# Fitting an antibody to the charged helices of a LuxR family regulator

This site mixes arginines and glutamates with exposed leucines, so a binder has to accommodate both signs of charge while covering the hydrocarbon between them. The target was a LuxR family transcriptional regulator from Synechococcales, and the binder was an antibody Fv.

Target: MPTSDLSPAELSVVRLLLEGLSNKAIAQRRVLSIRTVETHISHALGKTGCRSRLELMLWMLARERHQRPEPAGTLPSLPA

Starting Fv: VH: QITLKESGPTLVKPTQTLTLTCTVSGFSVSKYQVHWIRQPPGKALEWLGVILHMGIIIYNAAFMSRLTITKDNSKNQVVLTMNNMDPVDTATYYCARSPLGSNYFEYWGQGTLVTVSS VL: DIQMTQSPSSLSASVGDRVTITCKASQDILDYLAWYQQKPGKAPKLLIYDASKRYTGVPDRFSGSGYGTDFTFTISSLQPEDIATYFCQQYLLFSATFGQGTKLEIK

The two are predicted to dock like this:
Amino acid sequence: MPTSDLSPAELSVVRLLLEGLSNKAIAQRRVLSIRTVETHISHALGKTGCRSRLELMLWMLARERHQRPEPAGTLPSLPA
Amino acid sequence: QITLKESGPTLVKPTQTLTLTCTVSGFSVSKYQVHWIRQPPGKALEWLGVILHMGIIIYNAAFMSRLTITKDNSKNQVVLTMNNMDPVDTATYYCARSPLGSNYFEYWGQGTLVTVSS
Amino acid sequence: DIQMTQSPSSLSASVGDRVTITCKASQDILDYLAWYQQKPGKAPKLLIYDASKRYTGVPDRFSGSGYGTDFTFTISSLQPEDIATYFCQQYLLFSATFGQGTKLEIK
């Protein structure tokens, strides 16, 4: 799985997806061009491995909740 | 006129559950997000969580095992429940509203001091 | 998690003095920083948002600047009613974090 490390600019755009804002609304809120917003979202899709805006929104929600999927069949880790 | 007001008990015994209600006026909890924030005496503010206008809830990871935030749109109320209270949870508890798209807090309740003591 | 380090922790100044308080974020937060004033027994009051914008009704003597990780809050001419604790808050993400505060006293 790609390991993501979104830039602050990418994070500032992607978090607004959770509020249901359109690209136009995000651009107005952040004083950016719509093309810049599209670029941030596109880069975030590539970095996270998400395939759609909806997946990116769900990814961001999980990140804000500090949730990560556990690999199938993995037991909770034990101290070394 | 935008107001928020916290209500609930001011004294709670260790292990008990705290329930606080934020009653808002001048706006709808169906349109704006409401946060819970606390301040232990003499210490920095701690963000506890938010309920977004559409009902998505985000908790601070340090508290999420003990927190529940709910809302009732018809009563214009947001409710905080925190389980298994401990003396270190003694703090002033605030509810606050942020604008859409930014999480700075433009309107705060007056706060309620909750003391956790035997 | 984004940590906010604020300095100084306390400060004493005379009426009319220029007062400066700083906040440093543990990572780049762009301009997503707010400054608050809190008087004893009261809820915080928003003064500055987006690092440099004064909130409605806030006197001109309060200002903020900075971008990225280093931020400055200034009172250009201290007034007696400005005795309070001042603190910063980041909001790059929903999970807000706050500075420990600067207690401001009048000599």
């Amino acid at each position: 799985m790609p390991t993501s490390d979104l830039s602050p600019a990418e994070l500032s755009v992607v978090r607004l997806l959770l509020e249901g804002l359109s690209n136009k609304a995000i651009a107005q809120r952040r004083v950016l061009s719509i093309r810049t917003v599209e670029t941030h979202i596109s880069h975030a899709l590539g970095k996270t491995g998400c395939r759609s805006r909806l997946e990116l929104m769900l990814w961001m929600l999980a990140r804000e909740r500090h949730q990560r999927p556990e690999p199938a069949g993995t037991l909770p880790s034990l101290p070394a | 006129q935008i107001t928020l007001k916290e209500s609930g008990p001011t004294l709670v015994k260790p292990t008990q559950t705290l329930t606080l209600t934020c009653t808002v006026s001048g706006f709808s909890v169906s349109k704006y997000q409401v946060h819970w924030i606390r301040q232990p005496p003499g210490k920095a503010l701690e963000w506890l969580g938010v309920i977004l206008h559409m009902g998505i809830i985000i908790y601070n990871a340090a508290f999420m095992s003990r927190l529940t935030i709910t809302k009732d749109n018809s009563k214009n109320q947001v409710v905080l429940t925190m389980n298994n209270m401990d003396p270190v949870d003694t703090a002033t508890y605030y509810c606050a509203r942020s604008p859409l798209g930014s999480n700075y807090f433009e309107y705060w309740g007056q706060g309620t001091l909750v003391t956790v003591s035997s | 998690d984004i940590q906010m380090t604020q300095s100084p922790s306390s400060l004493s100044a005379s009426v009319g003095d220029r007062v400066t308080i700083t906040c440093k974020a543990s990572q780049d937060i762009l301009d997503y920083l707010a400054w608050y004033q809190q008087k004893p027994g009261k809820a915080p009051k928003l003064l500055i948002y987006d690092a440099s914008k004064r909130y409605t009704g806030v006197p001109d003597r309060f200002s903020g600047s900075g971008y990225g990780t280093d931020f400055t809050f200034t009172i250009s001419s201290l007034q007696p009613e400005d005795i309070a604790t001042y603190f910063c808050q980041q909001y790059l993400l929903f999970s807000a974090t706050f500075g420990q505060g600067t207690k401001l006293e009048i000599k």

Every binding verdict here, like every structure, came from computation rather than measurement. H: and L: mark the binder's heavy and light chains, numbered sequentially, and unprefixed residues are the target's.

## Trial 1: H:Ile58Phe + L:Leu92Ile

In the starting design, H:Ile58 in CDR-H2 rested against Glu64, and L:Leu92 in CDR-L3 against Pro8. The variant's predicted affinity was lower than the start's. No reliable pose emerged, so crowding by the new ring is only a guess.

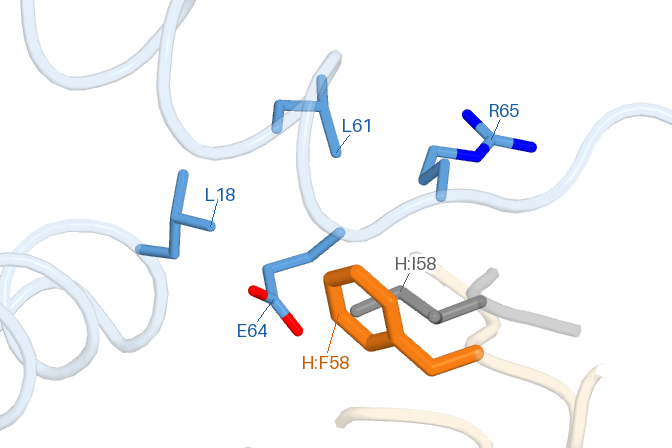
H:Ile58Phe near Glu64 and Arg65, with the old side chain gray, the new one orange and target residues blue. Only one of the repeated predictions is pictured each time, with dashes for its possible hydrogen bonds; the description keeps to bonds found in a majority of the models.

## Trial 2: H:Leu100Val + L:Phe94Leu

H:Leu100 in CDR-H3 made a backbone hydrogen bond to Arg29, while L:Phe94 in CDR-L3 covered Arg15, Leu18, Glu19 and Glu64. The affinity prediction improved, making this the current lead.

H:Val100 only grazed the target. L:Leu94 gave up Leu18 but kept a backbone bond to Glu64, and H:Asn103 lost its bond to Arg15. These contacts did not explain the gain.

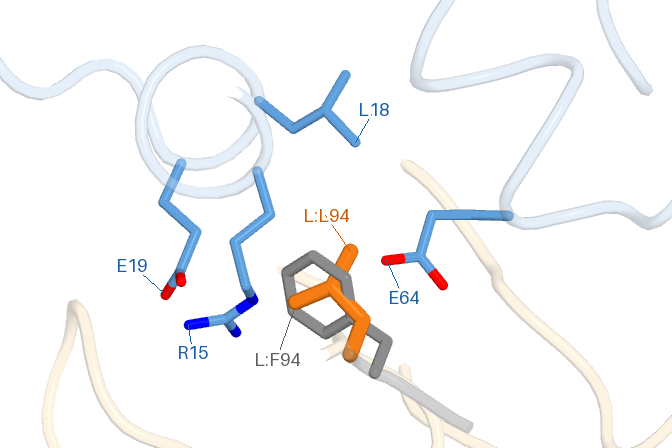
L:Phe94Leu among Arg15, Leu18, Glu19 and Glu64.

## Trial 3: H:Leu52Trp + L:Ser95Glu

H:Leu52 in CDR-H2 brushed Leu18, and L:Ser95 in CDR-L3 brushed Glu64. This variant was dropped, predicted to bind far worse. It could not be placed confidently; tryptophan may have been too bulky, or Glu64 may have repelled the new carboxylate.

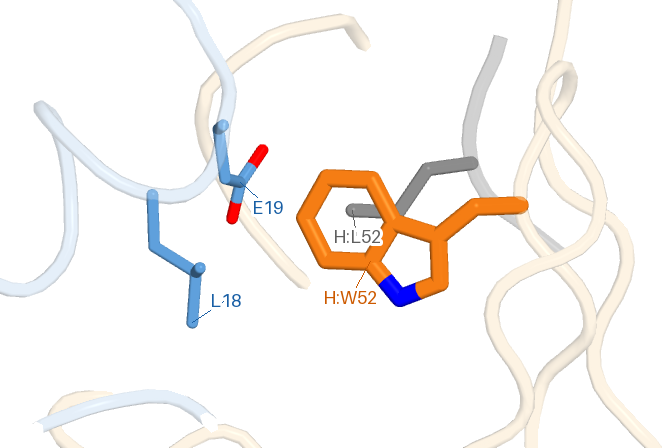
H:Leu52Trp beside Leu18 and Glu19.

## Trial 4: H:Met54Asn + H:Phe105Leu

H:Met54 in CDR-H2 lay against Glu19, while H:Phe105 in CDR-H3 had no consistent target contact. Modelled affinity was higher than the current lead's, and both mutations stayed.

H:Asn54 hydrogen-bonded to the Leu18 backbone, and H:Ile56 settled onto Leu18. A short amide plausibly suited that exposed backbone, although H:Leu105, still out of contact, could have helped indirectly.

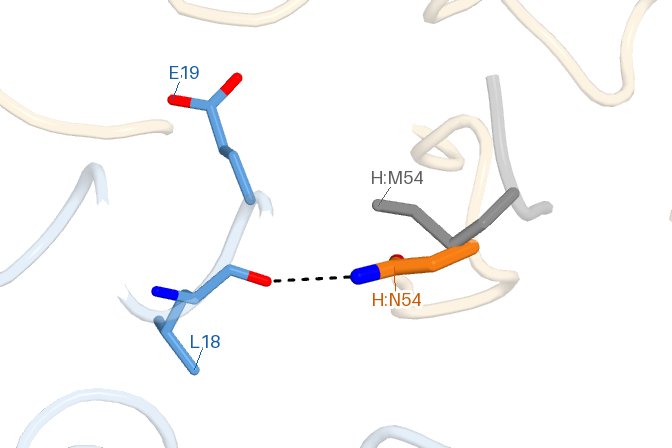
H:Met54Asn beside Leu18 and Glu19.

## Trial 5: L:Leu30Gly + L:Tyr32Lys

In CDR-L1, L:Leu30 touched Pro8, while L:Tyr32 leaned on Ser12 and Arg30 and hydrogen-bonded to the latter. The prediction was a steep decline from the current lead, without a dependable pose. Glycine removed a nonpolar side chain and lysine probably brought positive charge near Arg30; either could have hurt.

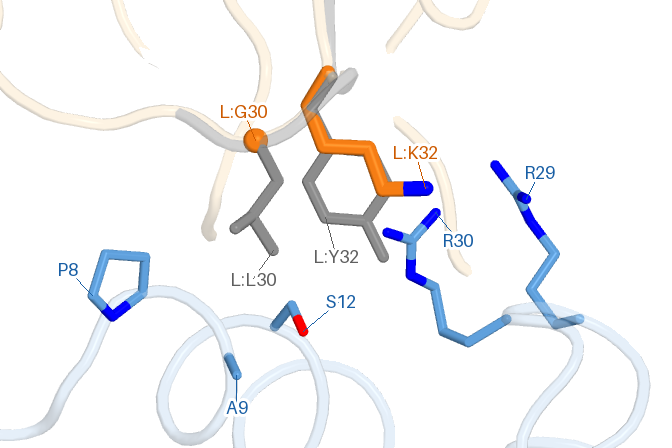
L:Leu30Gly + L:Tyr32Lys laid onto the earlier pose, near Pro8, Ser12 and Arg30.

## Trial 6: H:Gly101His + L:Asp50Gln

H:Gly101 in CDR-H3 had a backbone bond to Glu19, and L:Asp50 in CDR-L2 had no steady partner. The pair was discarded, with much weaker binding expected. No convincing complex formed, perhaps because a side chain at H:101 obstructed the loop's close approach.

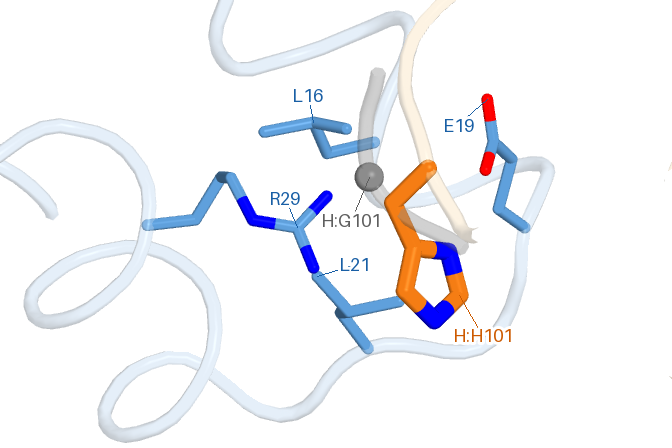
H:Gly101His among Leu16, Glu19, Leu21 and Arg29.

## Trial 7: H:Lys31Asp + H:Gln33Lys

In CDR-H1, H:Lys31 made no lasting contact, and H:Gln33 hydrogen-bonded to Glu19. Computed affinity rose above the current lead's, so both mutations were carried forward.

H:Lys33 formed a salt bridge with Glu19, while H:Asp31 stayed unengaged. Arg15 gained bonds to H:Gly101 and L:Tyr32 but lost those to L:Tyr91 and L:Leu93, and H:Asn54 lost its Leu18 bond. The charge pair is the likeliest explanation, though it was never tested alone.

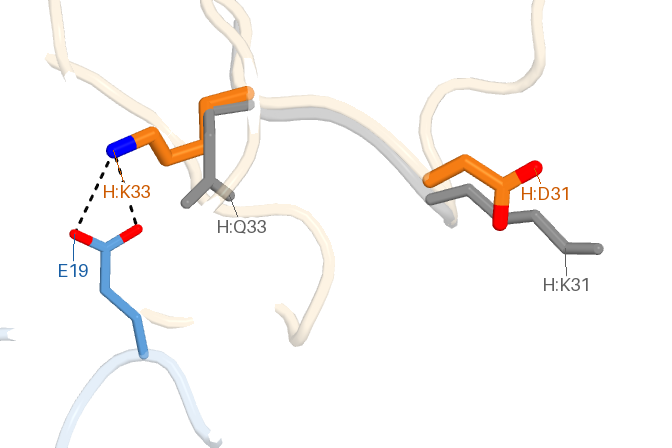
H:Lys31Asp + H:Gln33Lys shown with Glu19.

## Trial 8: H:Lys33Arg + L:Asp28Ser

H:Lys33 held that salt bridge, and L:Asp28 in CDR-L1 touched Pro8. Predicted affinity fell sharply from the current lead, and the pose was unresolved. Arginine kept the charge, so its broader head may have fitted poorly, or the shorter serine may have missed Pro8.

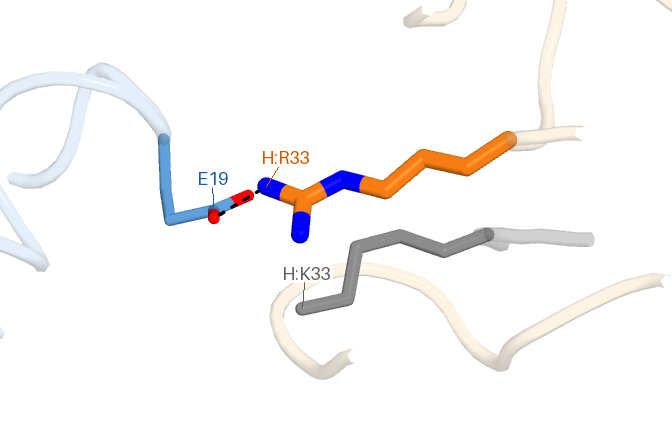
H:Lys33Arg beside Glu19.

## Trial 9: H:Ile58Trp + H:Gly101Tyr

H:Ile58 sat against Glu64, and H:Gly101 now made backbone bonds to Arg15, Glu19 and Arg29. The variant was rejected, modelled as binding far worse, with no trustworthy pose. Both positions had already fared badly with rings, suggesting limited room at one or both.

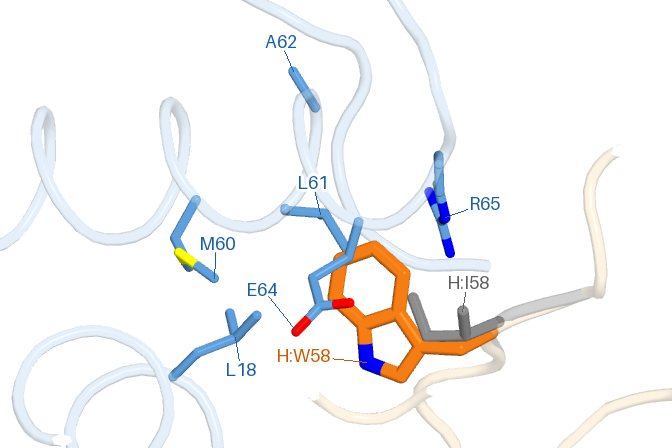
H:Ile58Trp laid onto the earlier pose, near Leu61, Glu64 and Arg65.

## Trial 10: H:Asn54Gln + L:Leu94Phe

H:Asn54 skimmed Leu18 and Glu19, while L:Leu94 covered Arg15, Glu19 and Glu64. Predicted affinity was similar, and the current lead stood.

H:Gln54 bonded to the Leu18 backbone, and L:Phe94 regained contact with Leu18. Extra contacts brought no net benefit, hinting that phenylalanine and leucine served comparably here.

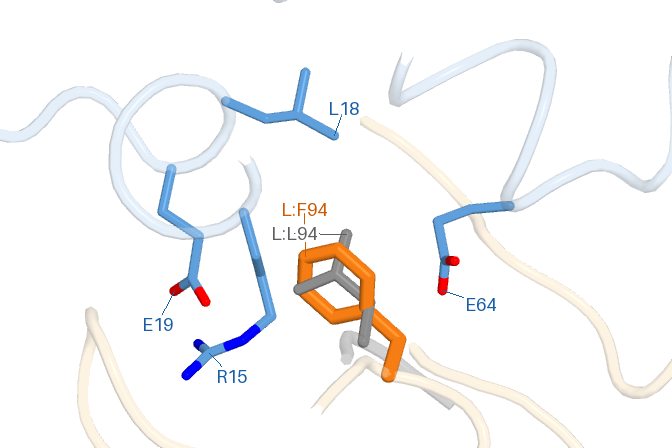
L:Leu94Phe among Arg15, Leu18, Glu19 and Glu64.

## Trial 11: H:Ser102Tyr + L:Leu30Ala

H:Ser102 in CDR-H3 lightly touched Arg15, Glu19 and Arg29, and L:Leu30 rested on Pro8. The affinity prediction declined from the current lead.

H:Tyr102 lay against Arg29, but L:Ala30 scarcely reached Pro8, and Arg15 lost its bonds to H:Gly101 and L:Tyr32. Thinner packing or a disturbed loop could account for this.

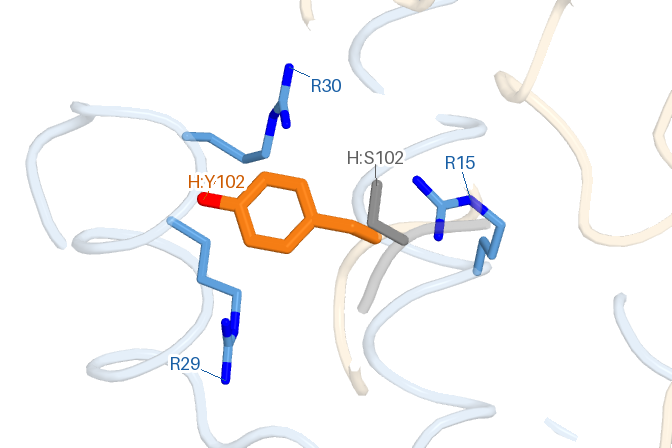
H:Ser102Tyr near Arg15, Arg29 and Arg30.

## Trial 12: H:Ser102Lys + L:Leu92Asn

H:Ser102 had only those glancing contacts, while L:Leu92 made a backbone bond to Arg15. This one was dropped, expected to bind far more weakly.

H:Lys102 met Arg29 and sat close to Arg30, while L:Asn92 merely brushed Pro8 and Ser12. The pose shifted, breaking the backbone bonds from H:Ile57 to Arg65 and H:Gly101 to Arg15. Charge repulsion probably contributed, as might the loss of leucine.

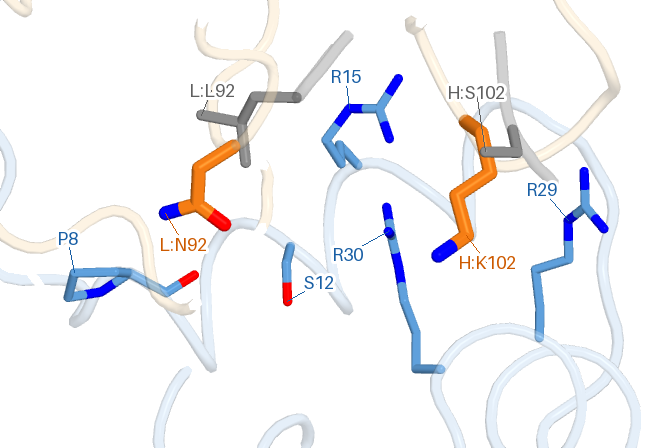
H:Ser102Lys + L:Leu92Asn with Pro8, Ser12, Arg15, Arg29 and Arg30.

## Trial 13: H:Asn54Gln + L:Leu94Lys

H:Asn54 hardly engaged Leu18 and Glu19, whereas L:Leu94 nestled among Arg15, Glu19 and Glu64. Computed affinity was far below the current lead's.

H:Gln54 again bonded to Leu18, but L:Lys94 left its usual partners for His66. Since trial 10 tolerated the same glutamine, the lysine was implicated. Despite the glutamates, this spot apparently preferred a hydrophobic group against the side chains' carbon stems.

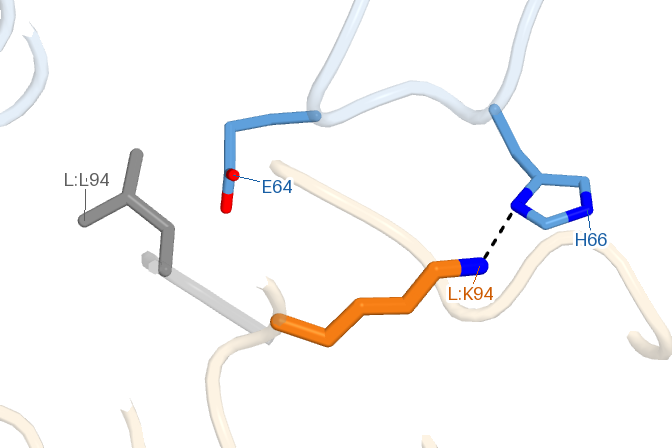
L:Leu94Lys near Glu64 and His66, with the old binder laid onto the new pose.

## Trial 14: H:Ser102Asp + L:Leu94Trp

H:Ser102 sat loosely by Arg29, and L:Leu94 had its packing and backbone bond at Glu64. The prediction showed no real departure from the current lead, which was retained.

H:Asp102 salt-bridged to Arg29. L:Trp94 added Leu18, Met60 and a hydrogen bond to Glu19, but lacked the Glu64 backbone bond. That loss, or the cost of desolvating aspartate, may have offset the gains.

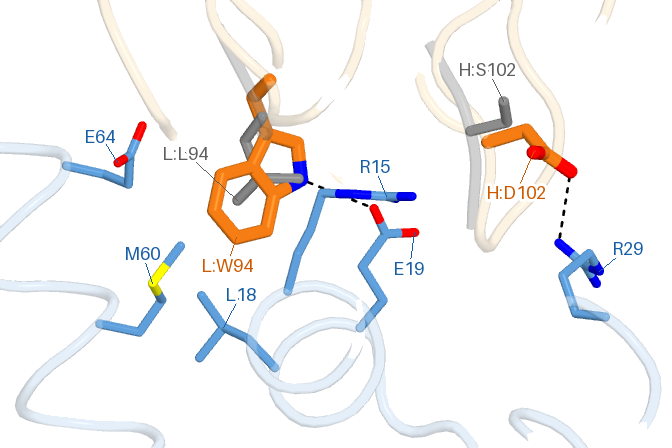
H:Ser102Asp + L:Leu94Trp with Glu19, Arg29, Met60 and Glu64.

## Trial 15: H:Ile58Val + L:Tyr91Thr

H:Ile58 pressed on Glu64, and L:Tyr91 in CDR-L3 grazed Arg15. With no predicted gain or loss, the variant was set aside. Both replacements preserved those contacts while neighboring CDR-L3 contacts rearranged, so a smaller branched residue seemed sufficient at H:58.

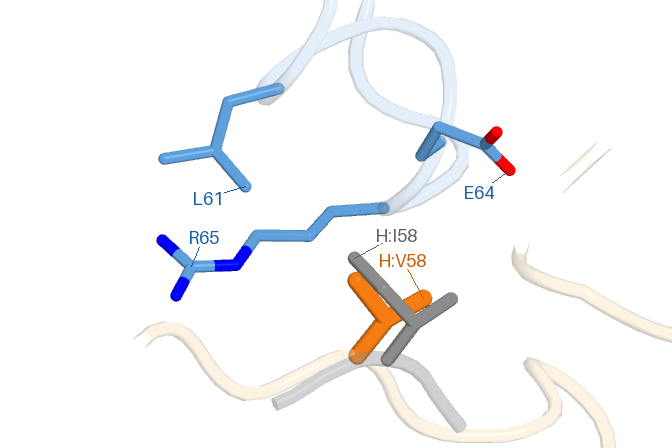
H:Ile58Val near Leu61, Glu64 and Arg65.

## Trial 16: H:Tyr59Asp + L:Tyr32Leu

H:Tyr59 in CDR-H2 just reached His66, while L:Tyr32 hydrogen-bonded to Ser12, Arg15 and Arg30. Modelled affinity was similar, leaving the current lead in place.

H:Asp59 found no steady partner, and L:Leu32 kept only packing against Arg30. New L:Leu92 contacts with Pro8, Leu11 and Ser12 may have compensated for the missing bonds.

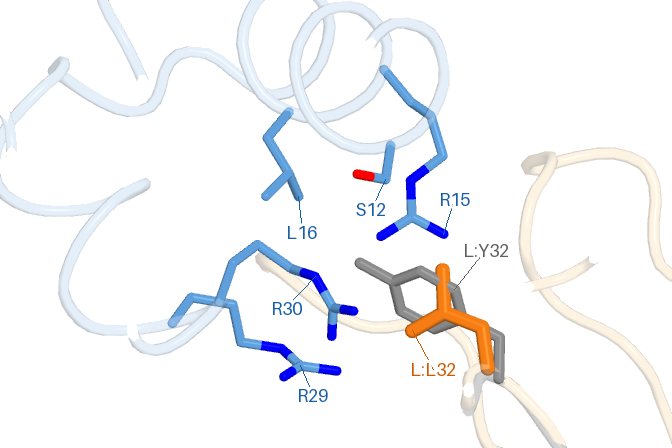
L:Tyr32Leu near Ser12, Arg15 and Arg30.

## Trial 17: H:His53Leu + H:Gly101Glu

H:His53 in CDR-H2 lay on Glu19 and bonded to its backbone, while H:Gly101 linked Arg15, Glu19 and Arg29. Predicted affinity dropped steeply from the current lead, with no credible pose. Leucine could not replace histidine's bond, and glutamate may have crowded the loop or repelled Glu19.

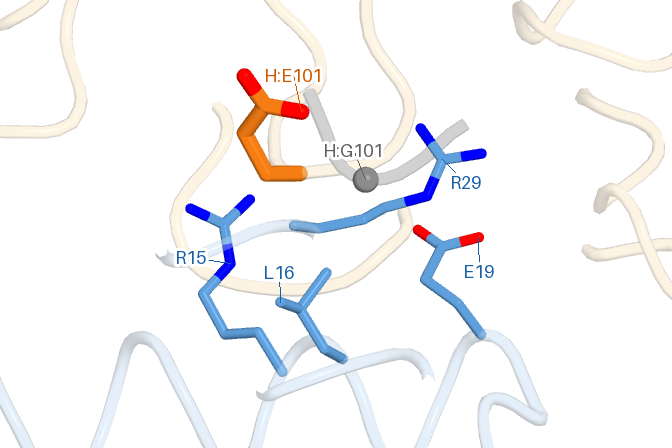
H:Gly101Glu among Arg15, Leu16, Glu19 and Arg29.

## What this target wants from a binder

The best design came from trial 7 and was predicted to bind far better than the start, with a confidently modelled interface. It carried H:Lys31Asp + H:Gln33Lys + H:Met54Asn + H:Leu100Val + H:Phe105Leu + L:Phe94Leu.

Final Fv: VH: QITLKESGPTLVKPTQTLTLTCTVSGFSVSDYKVHWIRQPPGKALEWLGVILHNGIIIYNAAFMSRLTITKDNSKNQVVLTMNNMDPVDTATYYCARSPVGSNYLEYWGQGTLVTVSS VL: DIQMTQSPSSLSASVGDRVTITCKASQDILDYLAWYQQKPGKAPKLLIYDASKRYTGVPDRFSGSGYGTDFTFTISSLQPEDIATYFCQQYLLLSATFGQGTKLEIK

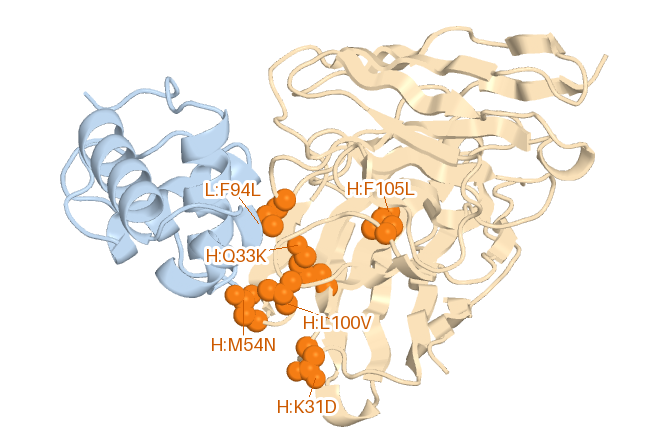
The final complex, with the target pale blue, the binder pale orange and side chains changed from the start as orange spheres.

Because mutations came in pairs, most single-position preferences remain inferences. The predictions favored surrounding Glu19 with lysine at H:33, histidine at H:53 and glycine at H:101, which also made backbone bonds to Arg15 and Arg29. Around Glu64, they favored leucine or an aromatic at L:94 and isoleucine or valine at H:58. In CDR-L1, they favored leucine at L:30 against Pro8 and accepted tyrosine or leucine at L:32 against Arg30.

They argued against large side chains at H:101, rings at H:58, lysine at L:94, and positive charge facing Arg29 and Arg30.